The target is a HicB family antitoxin from Acidobacteriota, or possibly one domain of it. HicB proteins neutralize the HicA toxins of type II toxin-antitoxin systems. The site spans a small sheet, neighboring loops and helices that mix acidic and hydrophobic side chains.

Target sequence: MKNHVFNIVVEEDEHEDGRPAFRAYCPALESMGAATWGDTREEAIKHIGEVLHIIVDELSEEGKEIPPDALISSTRSSAVSVSV

Starting nanobody: QVQLVESGGGLVQPGGSLRLSCAASRSLTSSTQVGWYRQAPGKERESVASHGGGGFTGYADSVKGRFTISRDNAKNTVYLQMNSLKPEDTAVYYCTTIDFDRGTSSWGQGTQVTVSS

Residues are numbered sequentially along each chain, without an antibody numbering scheme, and edits are always to the binder. All structures here, and every gain, loss or tie, come from computation rather than measurement.

In the starting binder, Gln33 of CDR1 hydrogen-bonds to target Thr36, and Phe56 of CDR2 rests on target Trp37. In CDR3, Ile98 and Phe100 meet the target helix around Val51, while Ser105 hydrogen-bonds to target Glu58. Framework residues Tyr37, Arg45 and Trp107 contact the target from Ser31 to Gly33. This is the first working design, and each trial is judged against the working design of the moment.

The first trial combines Gly55→Asp, Thr57→Asp and Tyr59→Lys in CDR2 and is computed to be neutral. Lys59 forms a salt bridge with target Glu16, but Asp57 puts a negative charge beside the same residue, so attraction and repulsion may cancel. Asp55 only grazes the target.

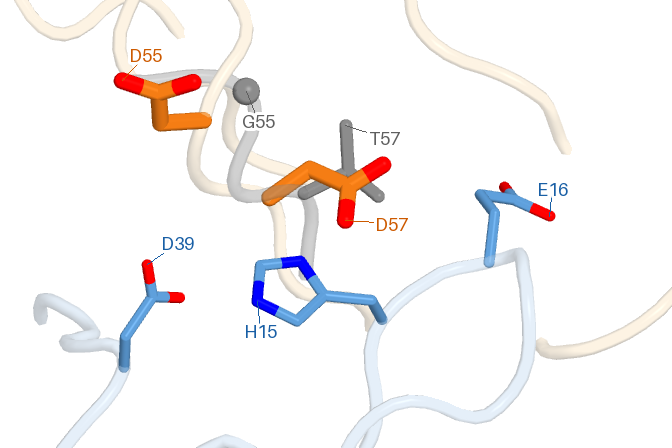
Thr57→Asp and Gly55→Asp near target His15, Glu16 and Asp39, with old side chains gray, new ones orange and target residues blue. Only one of the repeated predictions is pictured each time, with dashes for its possible hydrogen bonds; the text counts only contacts that most of the models share.

Phe56→Ile, Phe100→His and Ser105→Ala together make no appreciable computed difference. Ile56 still lies on target Trp37. His100 keeps target His47, loses Val51 and hydrogen-bonds to Glu50, while Ala105 swaps the bond to target Glu58 for packing on Ile54. These look like even trades.

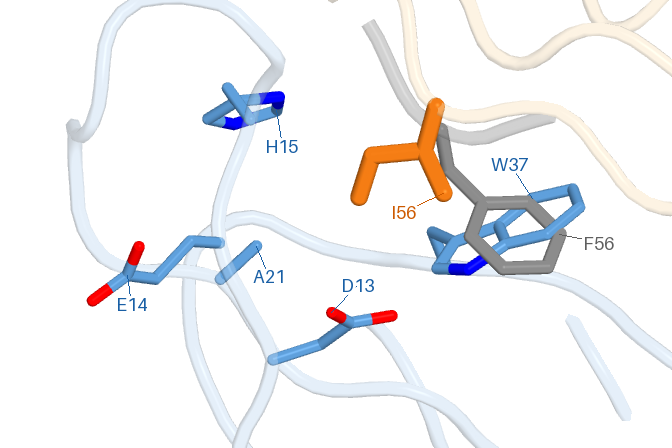
Phe56→Ile beside target His15, Ala21 and Trp37, with the old binder laid onto the new pose.

Ile98→Tyr, in CDR3, is also computed to be neutral. The isoleucine packs on target Val51, whereas the longer tyrosine reaches Glu50 and Ile54 and hydrogen-bonds to the former. A new hydrogen bond need not pay when it displaces a hydrophobic contact.

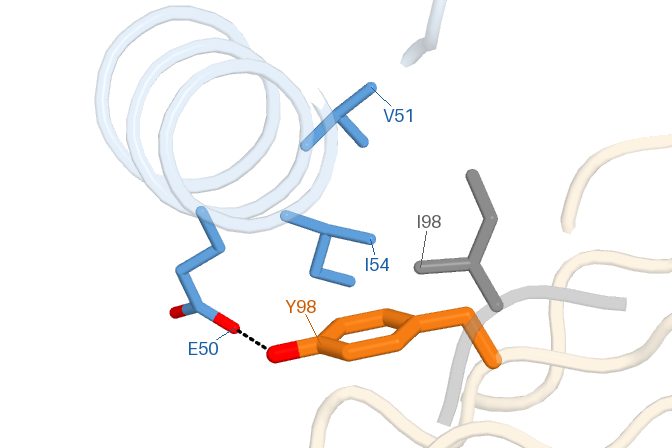
Ile98→Tyr with target Glu50, Val51 and Ile54.

With Tyr59→Trp, the prediction holds steady. Both rings merely brush target Glu16, so the extra aromatic surface has little to cover.

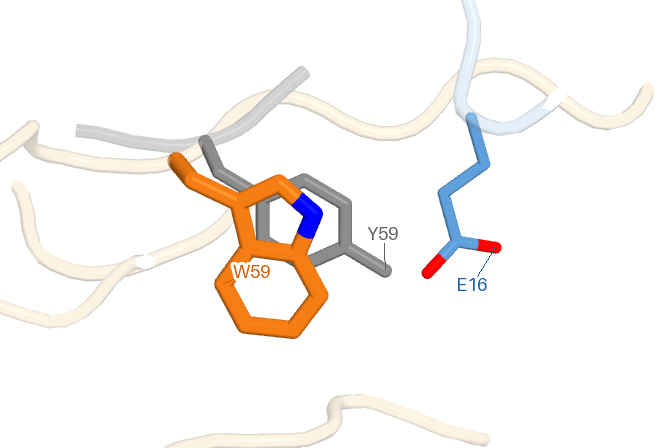
Tyr59→Trp near target Glu16.

The set Phe56→Val, Phe100→Gln and Gly103→Val is computed to be strongly unfavorable. The variant cannot be placed reliably, so its contacts are unknown. It removes the rings that cover target Trp37 and the helix at His47, and adds bulk near target Ile54, but no single edit can be blamed.

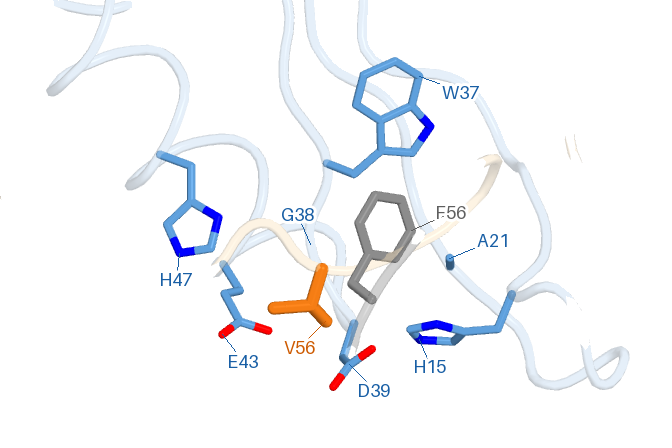
Phe56→Val with target His15, Trp37 and Glu43.

Val34→Leu in CDR1 with Gly58→Asp in CDR2 comes out neutral. Position 34 has no steady target contact either way. Asp58, unlike the glycine, packs on target Trp37 and forms a salt bridge with Arg23, though nearby target Asp13 may repel it enough to offset both.

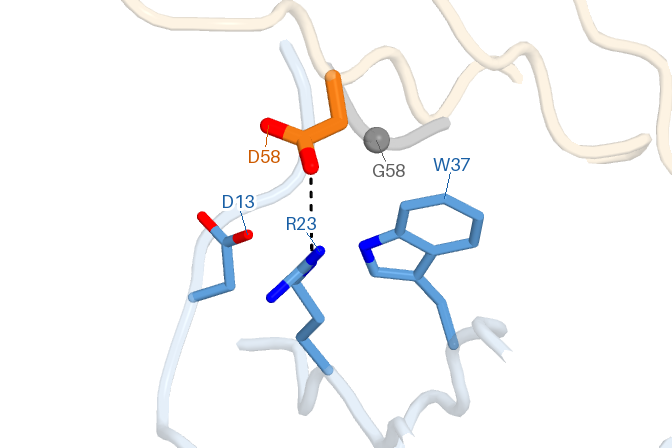
Gly58→Asp among target Asp13, Arg23 and Trp37.

Next come Ser50→Ala, Phe56→Gly and Thr104→Ser, with no real computed effect. Position 50 stays out of contact, and position 104 still skims target Ile54. Gly56 gives up the packing on target Trp37 without apparent cost, suggesting that the ring contributes little in this pose.

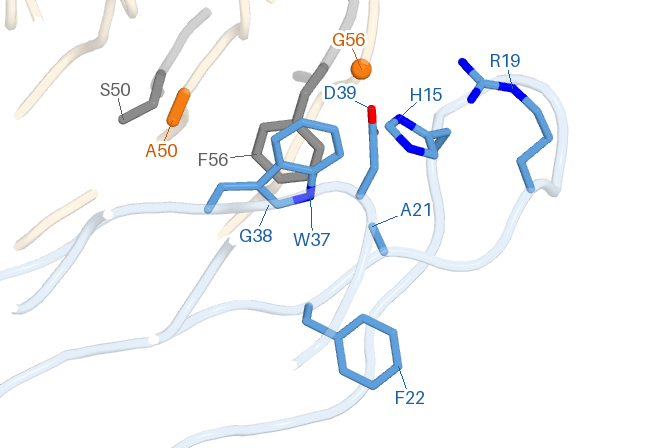
Phe56→Gly and Ser50→Ala with target His15, Ala21 and Trp37.

Pairing Gln33→Leu with Phe100→Lys is computed to be unfavorable, and no dependable pose emerges. Leucine cannot make glutamine's hydrogen bond to target Thr36, and lysine brings a charge to a spot that includes the hydrophobic target Val51. Either could be responsible.

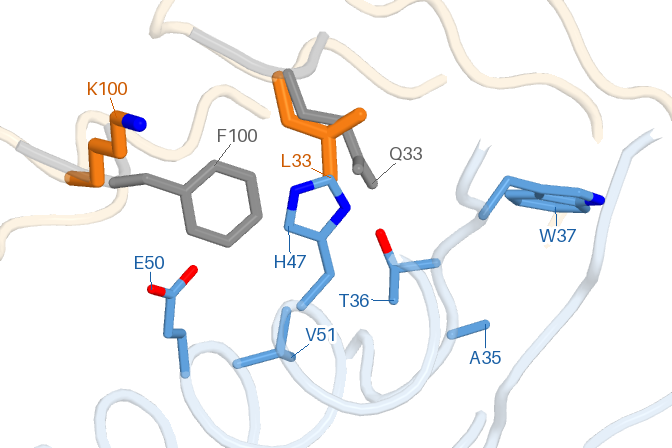
Phe100→Lys and Gln33→Leu near target Thr36, His47 and Val51, with the variant laid onto the earlier pose.

Ser50→Val and Gly58→Val leave the prediction about level. Both positions go from no steady contact to a light touch on target Ala35, and Val58 also grazes Arg23. Valine may be too short to pack well here.

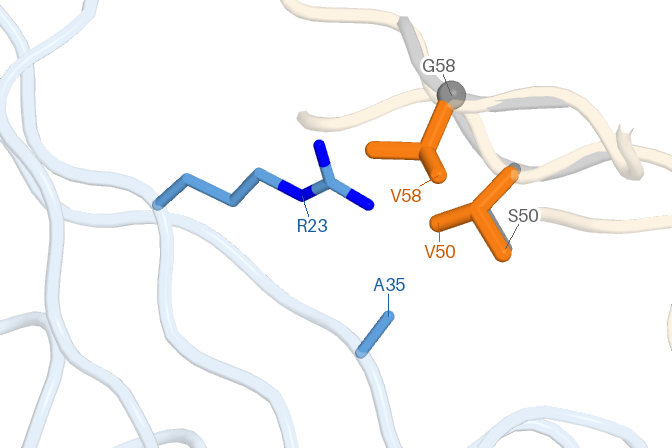
Gly58→Val and Ser50→Val near target Arg23 and Ala35, with the old binder laid onto the new pose.

Tyr59→His is computed to be neutral. The faint contact with target Glu16 disappears, as befits a position on the fringe of the interface.

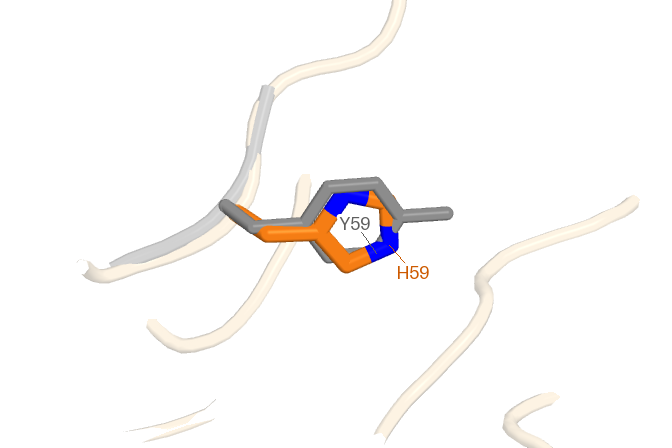
Tyr59→His, with the old binder laid onto the new pose and no target residue close enough to draw.

For Phe56→Tyr, Ile98→Trp and Phe100→Ser, the computed result is unfavorable. The binding mode becomes uncertain. Shifting bulk from position 100 to 98 may spoil the fit against the helix around target Val51, though the edit at 56 could also matter.

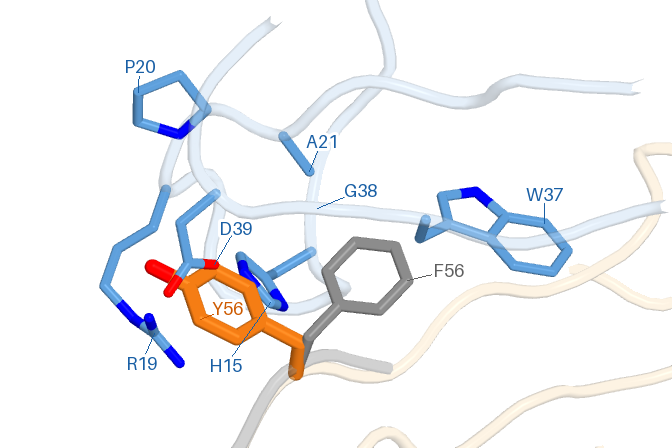
Phe56→Tyr near target His15, Ala21 and Trp37, with the variant laid onto the earlier pose.

Phe56→Tyr with Phe100→Trp is likewise computed to be unfavorable, again without a trustworthy pose. Both rings grow and gain a polar group, which their surroundings may not accommodate. Tyr56 is common to this trial and the previous one, but is never tested alone.

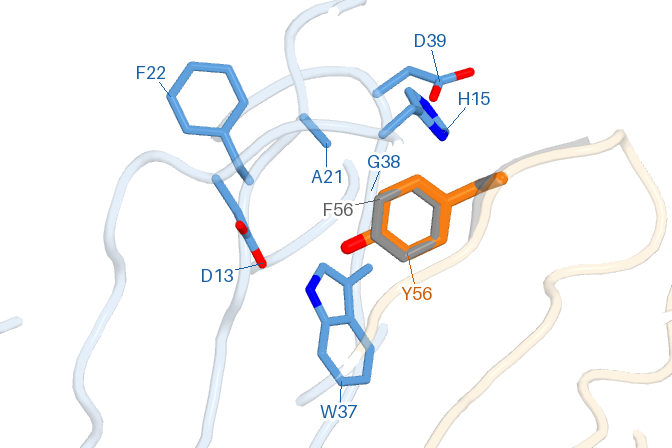
Phe56→Tyr near target Asp13, Phe22 and Trp37, with the variant laid onto the earlier pose.

Ser50→Phe and Gly54→Ile, both in CDR2, are computed to be strongly favorable. Neither original residue has a steady contact. Phe50 now packs on target Ala35 and Thr36, apparently spanning a gap that smaller side chains leave open, while the binder's Ile54 just brushes target His15 and Arg19. The loop also engages more closely: Gly55 makes a backbone-to-backbone hydrogen bond with target Glu16, Phe56 packs on target Glu14, and Thr57 gains a backbone hydrogen bond to target Arg23. The contacts point toward Phe50, although the pair is not separated. Both edits enter the working design.

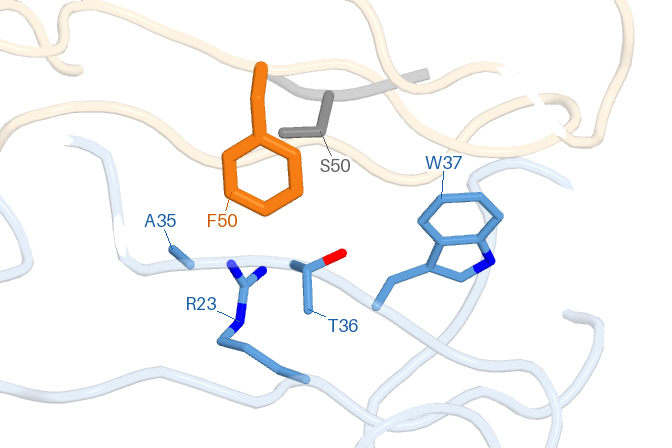
Ser50→Phe with target Arg23, Ala35, Thr36 and Trp37.

On this new background, Phe56→Leu is computed to be strongly unfavorable. The ring now nestles among target Asp13, Glu14, Ala21, Phe22, Arg23 and Trp37, and leucine keeps only Asp13 and Trp37. The binder's Ile54 moves onto target His15 and Trp37, and the backbone bonds of Gly55 and Thr57 vanish. With isoleucine at 54, the ring seems to hold the loop in place.

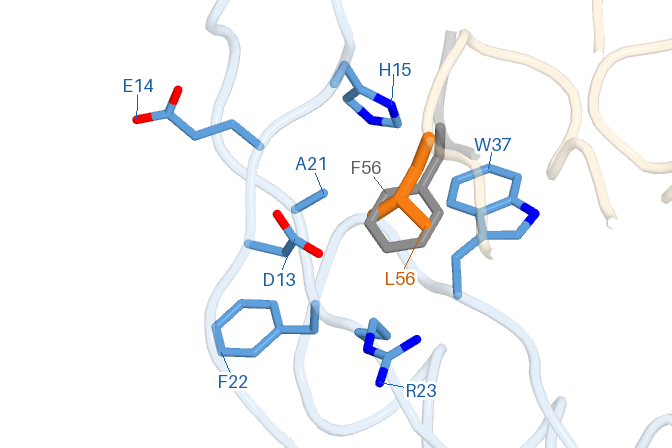
Phe56→Leu among target Asp13, Glu14, Ala21, Phe22, Arg23 and Trp37.

Ser105→Arg, in CDR3, is computed to be favorable. In the working design the serine packs on target Ile54. Arginine keeps that contact and extends its positive tip into a salt bridge with target Glu58, which plausibly outweighs the lost packing of binder Tyr37 on target Gly33. Arg105 is carried forward.

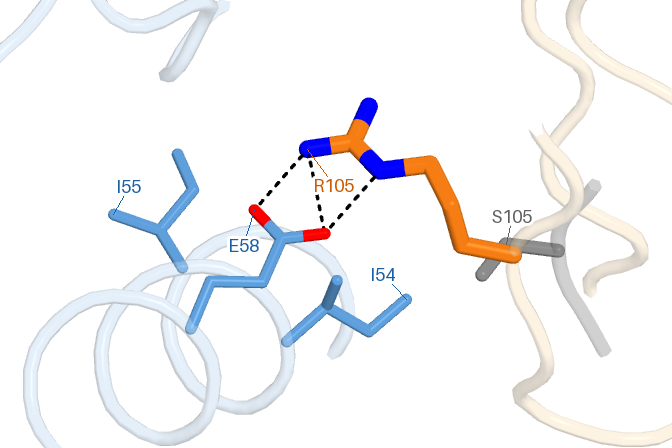
Ser105→Arg with target Ile54, Ile55 and Glu58.

The computation finds Gly52→Val with Phe100→Tyr unfavorable. Where glycine hardly meets the target, Val52 packs along Ala35, Thr36 and Trp37. Tyr100 hydrogen-bonds to target His47 but loses Trp37 and Glu50. The pose shifts, making new bonds through binder Ser30 and Tyr37 while separating Phe50 from target Thr36 and breaking the backbone bonds from Ser47 to target Ser31 and from Gly55 to target Glu16. The new contacts apparently do not repay the old.

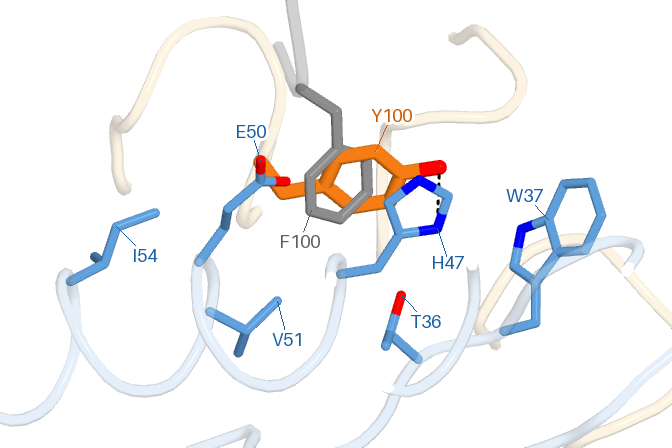
Phe100→Tyr with target Trp37, His47, Glu50 and Val51.

Ile54→Ser with Phe56→Arg is computed to be strongly unfavorable. Ser54 trades packing on target Arg19 for a backbone hydrogen bond to His15. Arg56 finds a salt bridge with target Glu43 but abandons Asp13, Glu14, Ala21 and Arg23, and Gly55 loses its bond to target Glu16. The salt bridge seems a poor substitute for a seated loop.

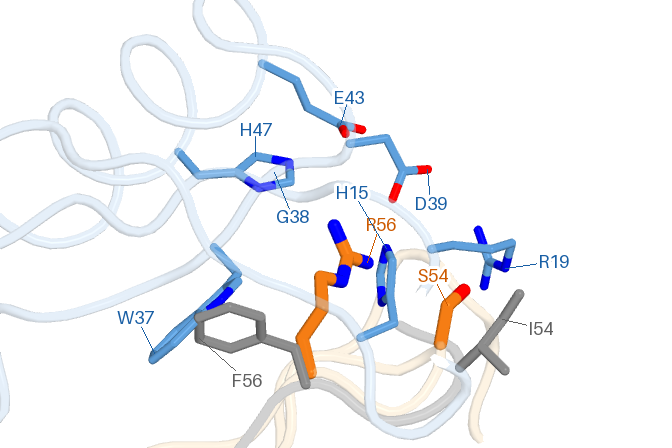
Phe56→Arg and Ile54→Ser with target His15, Arg19, Trp37 and Glu43.

Phe56→Asn plus Phe100→Leu also has a strongly unfavorable computed effect. Of the rings' broad contacts, Asn56 retains only target Trp37 and Leu100 only target His47. Both Gly55 and Thr57 let go of target Glu16, perhaps because the small, polar asparagine cannot anchor the loop.

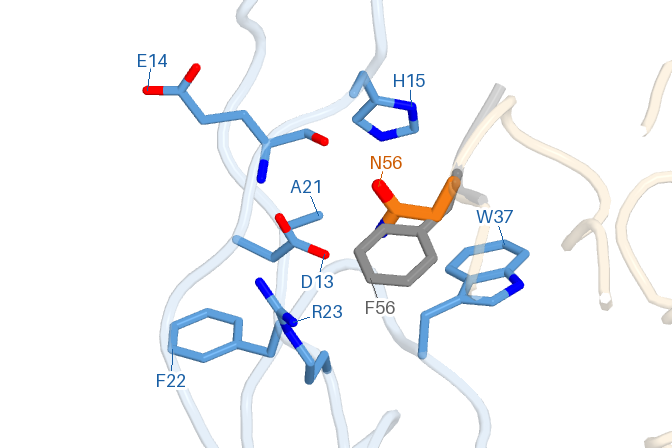
Phe56→Asn among target Asp13, His15, Arg23 and Trp37.

Ile54→Gly, Phe56→Leu and Phe100→Leu together are computed to be favorable, and they pass into the working design. The restored Gly54 gives up packing on target Arg19 for backbone hydrogen bonds to His15 and Arg19. Leu56 packs on target Asp13, His15, Arg23 and Trp37 and keeps the backbone bond to His15, while Leu100 holds target Trp37 and His47. Binder His51 gains a hydrogen bond to target Glu16, and Trp107 loses one to target Glu58. Leucine at 56 is costly beside Ile54, so glycine's flexibility may be what lets the loop settle around it here, though no edit is isolated.

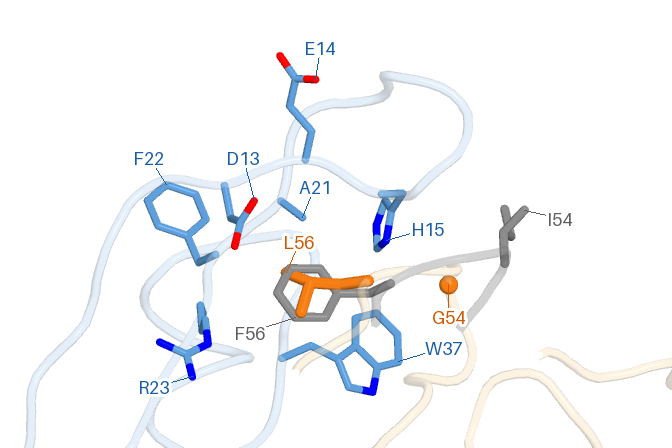
Phe56→Leu and Ile54→Gly with target Asp13, His15, Arg23 and Trp37.

That variant is the best overall, computed to be far more favorable than the start and to have a confidently modelled interface. It carries Ser50→Phe, Phe56→Leu, Phe100→Leu and Ser105→Arg.

Final nanobody: QVQLVESGGGLVQPGGSLRLSCAASRSLTSSTQVGWYRQAPGKERESVAFHGGGGLTGYADSVKGRFTISRDNAKNTVYLQMNSLKPEDTAVYYCTTIDLDRGTRSWGQGTQVTVSS

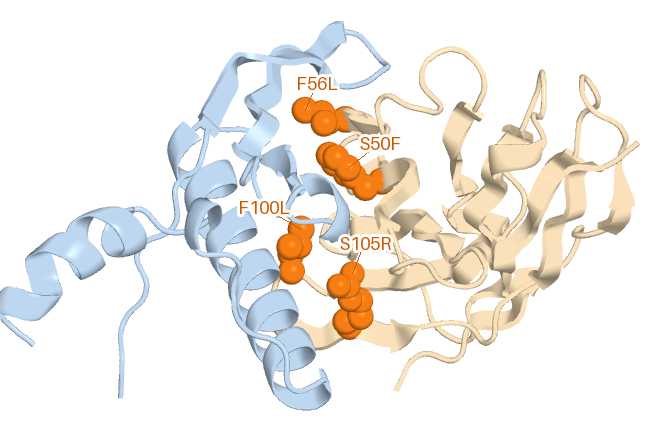
The final complex, with the target pale blue, the binder pale orange and side chains that differ from the start as orange spheres.

Against this target, the predictions favor a large hydrophobic side chain such as phenylalanine at binder position 50, covering target Ala35 and Thr36, with Gln33 hydrogen-bonding to the same strand. They favor a CDR2 backbone that bonds to target His15, Glu16 and Arg19 through glycines at 54 and 55, and a hydrophobic residue at 56 against target Trp37: phenylalanine beside Ile54, or leucine in the company of Gly54 and Leu100. Along the target helix, the preferred design has hydrophobic residues at 98 and 100 and an arginine at 105 that lies across target Ile54 to reach Glu58. Framework residues Tyr37, Ser47 and Glu44 add polar links to target Met32, Ser31 and Lys64, respectively.

The predictions offer little for edits at position 59 or for acids placed beside the target's own. They disfavor the combinations that put arginine or asparagine at 56, or tyrosine, tryptophan, lysine, glutamine or serine at 100. Above all, they argue against unseating CDR2, since every variant seen to lose the backbone bond between Gly55 and target Glu16 is computed to be unfavorable.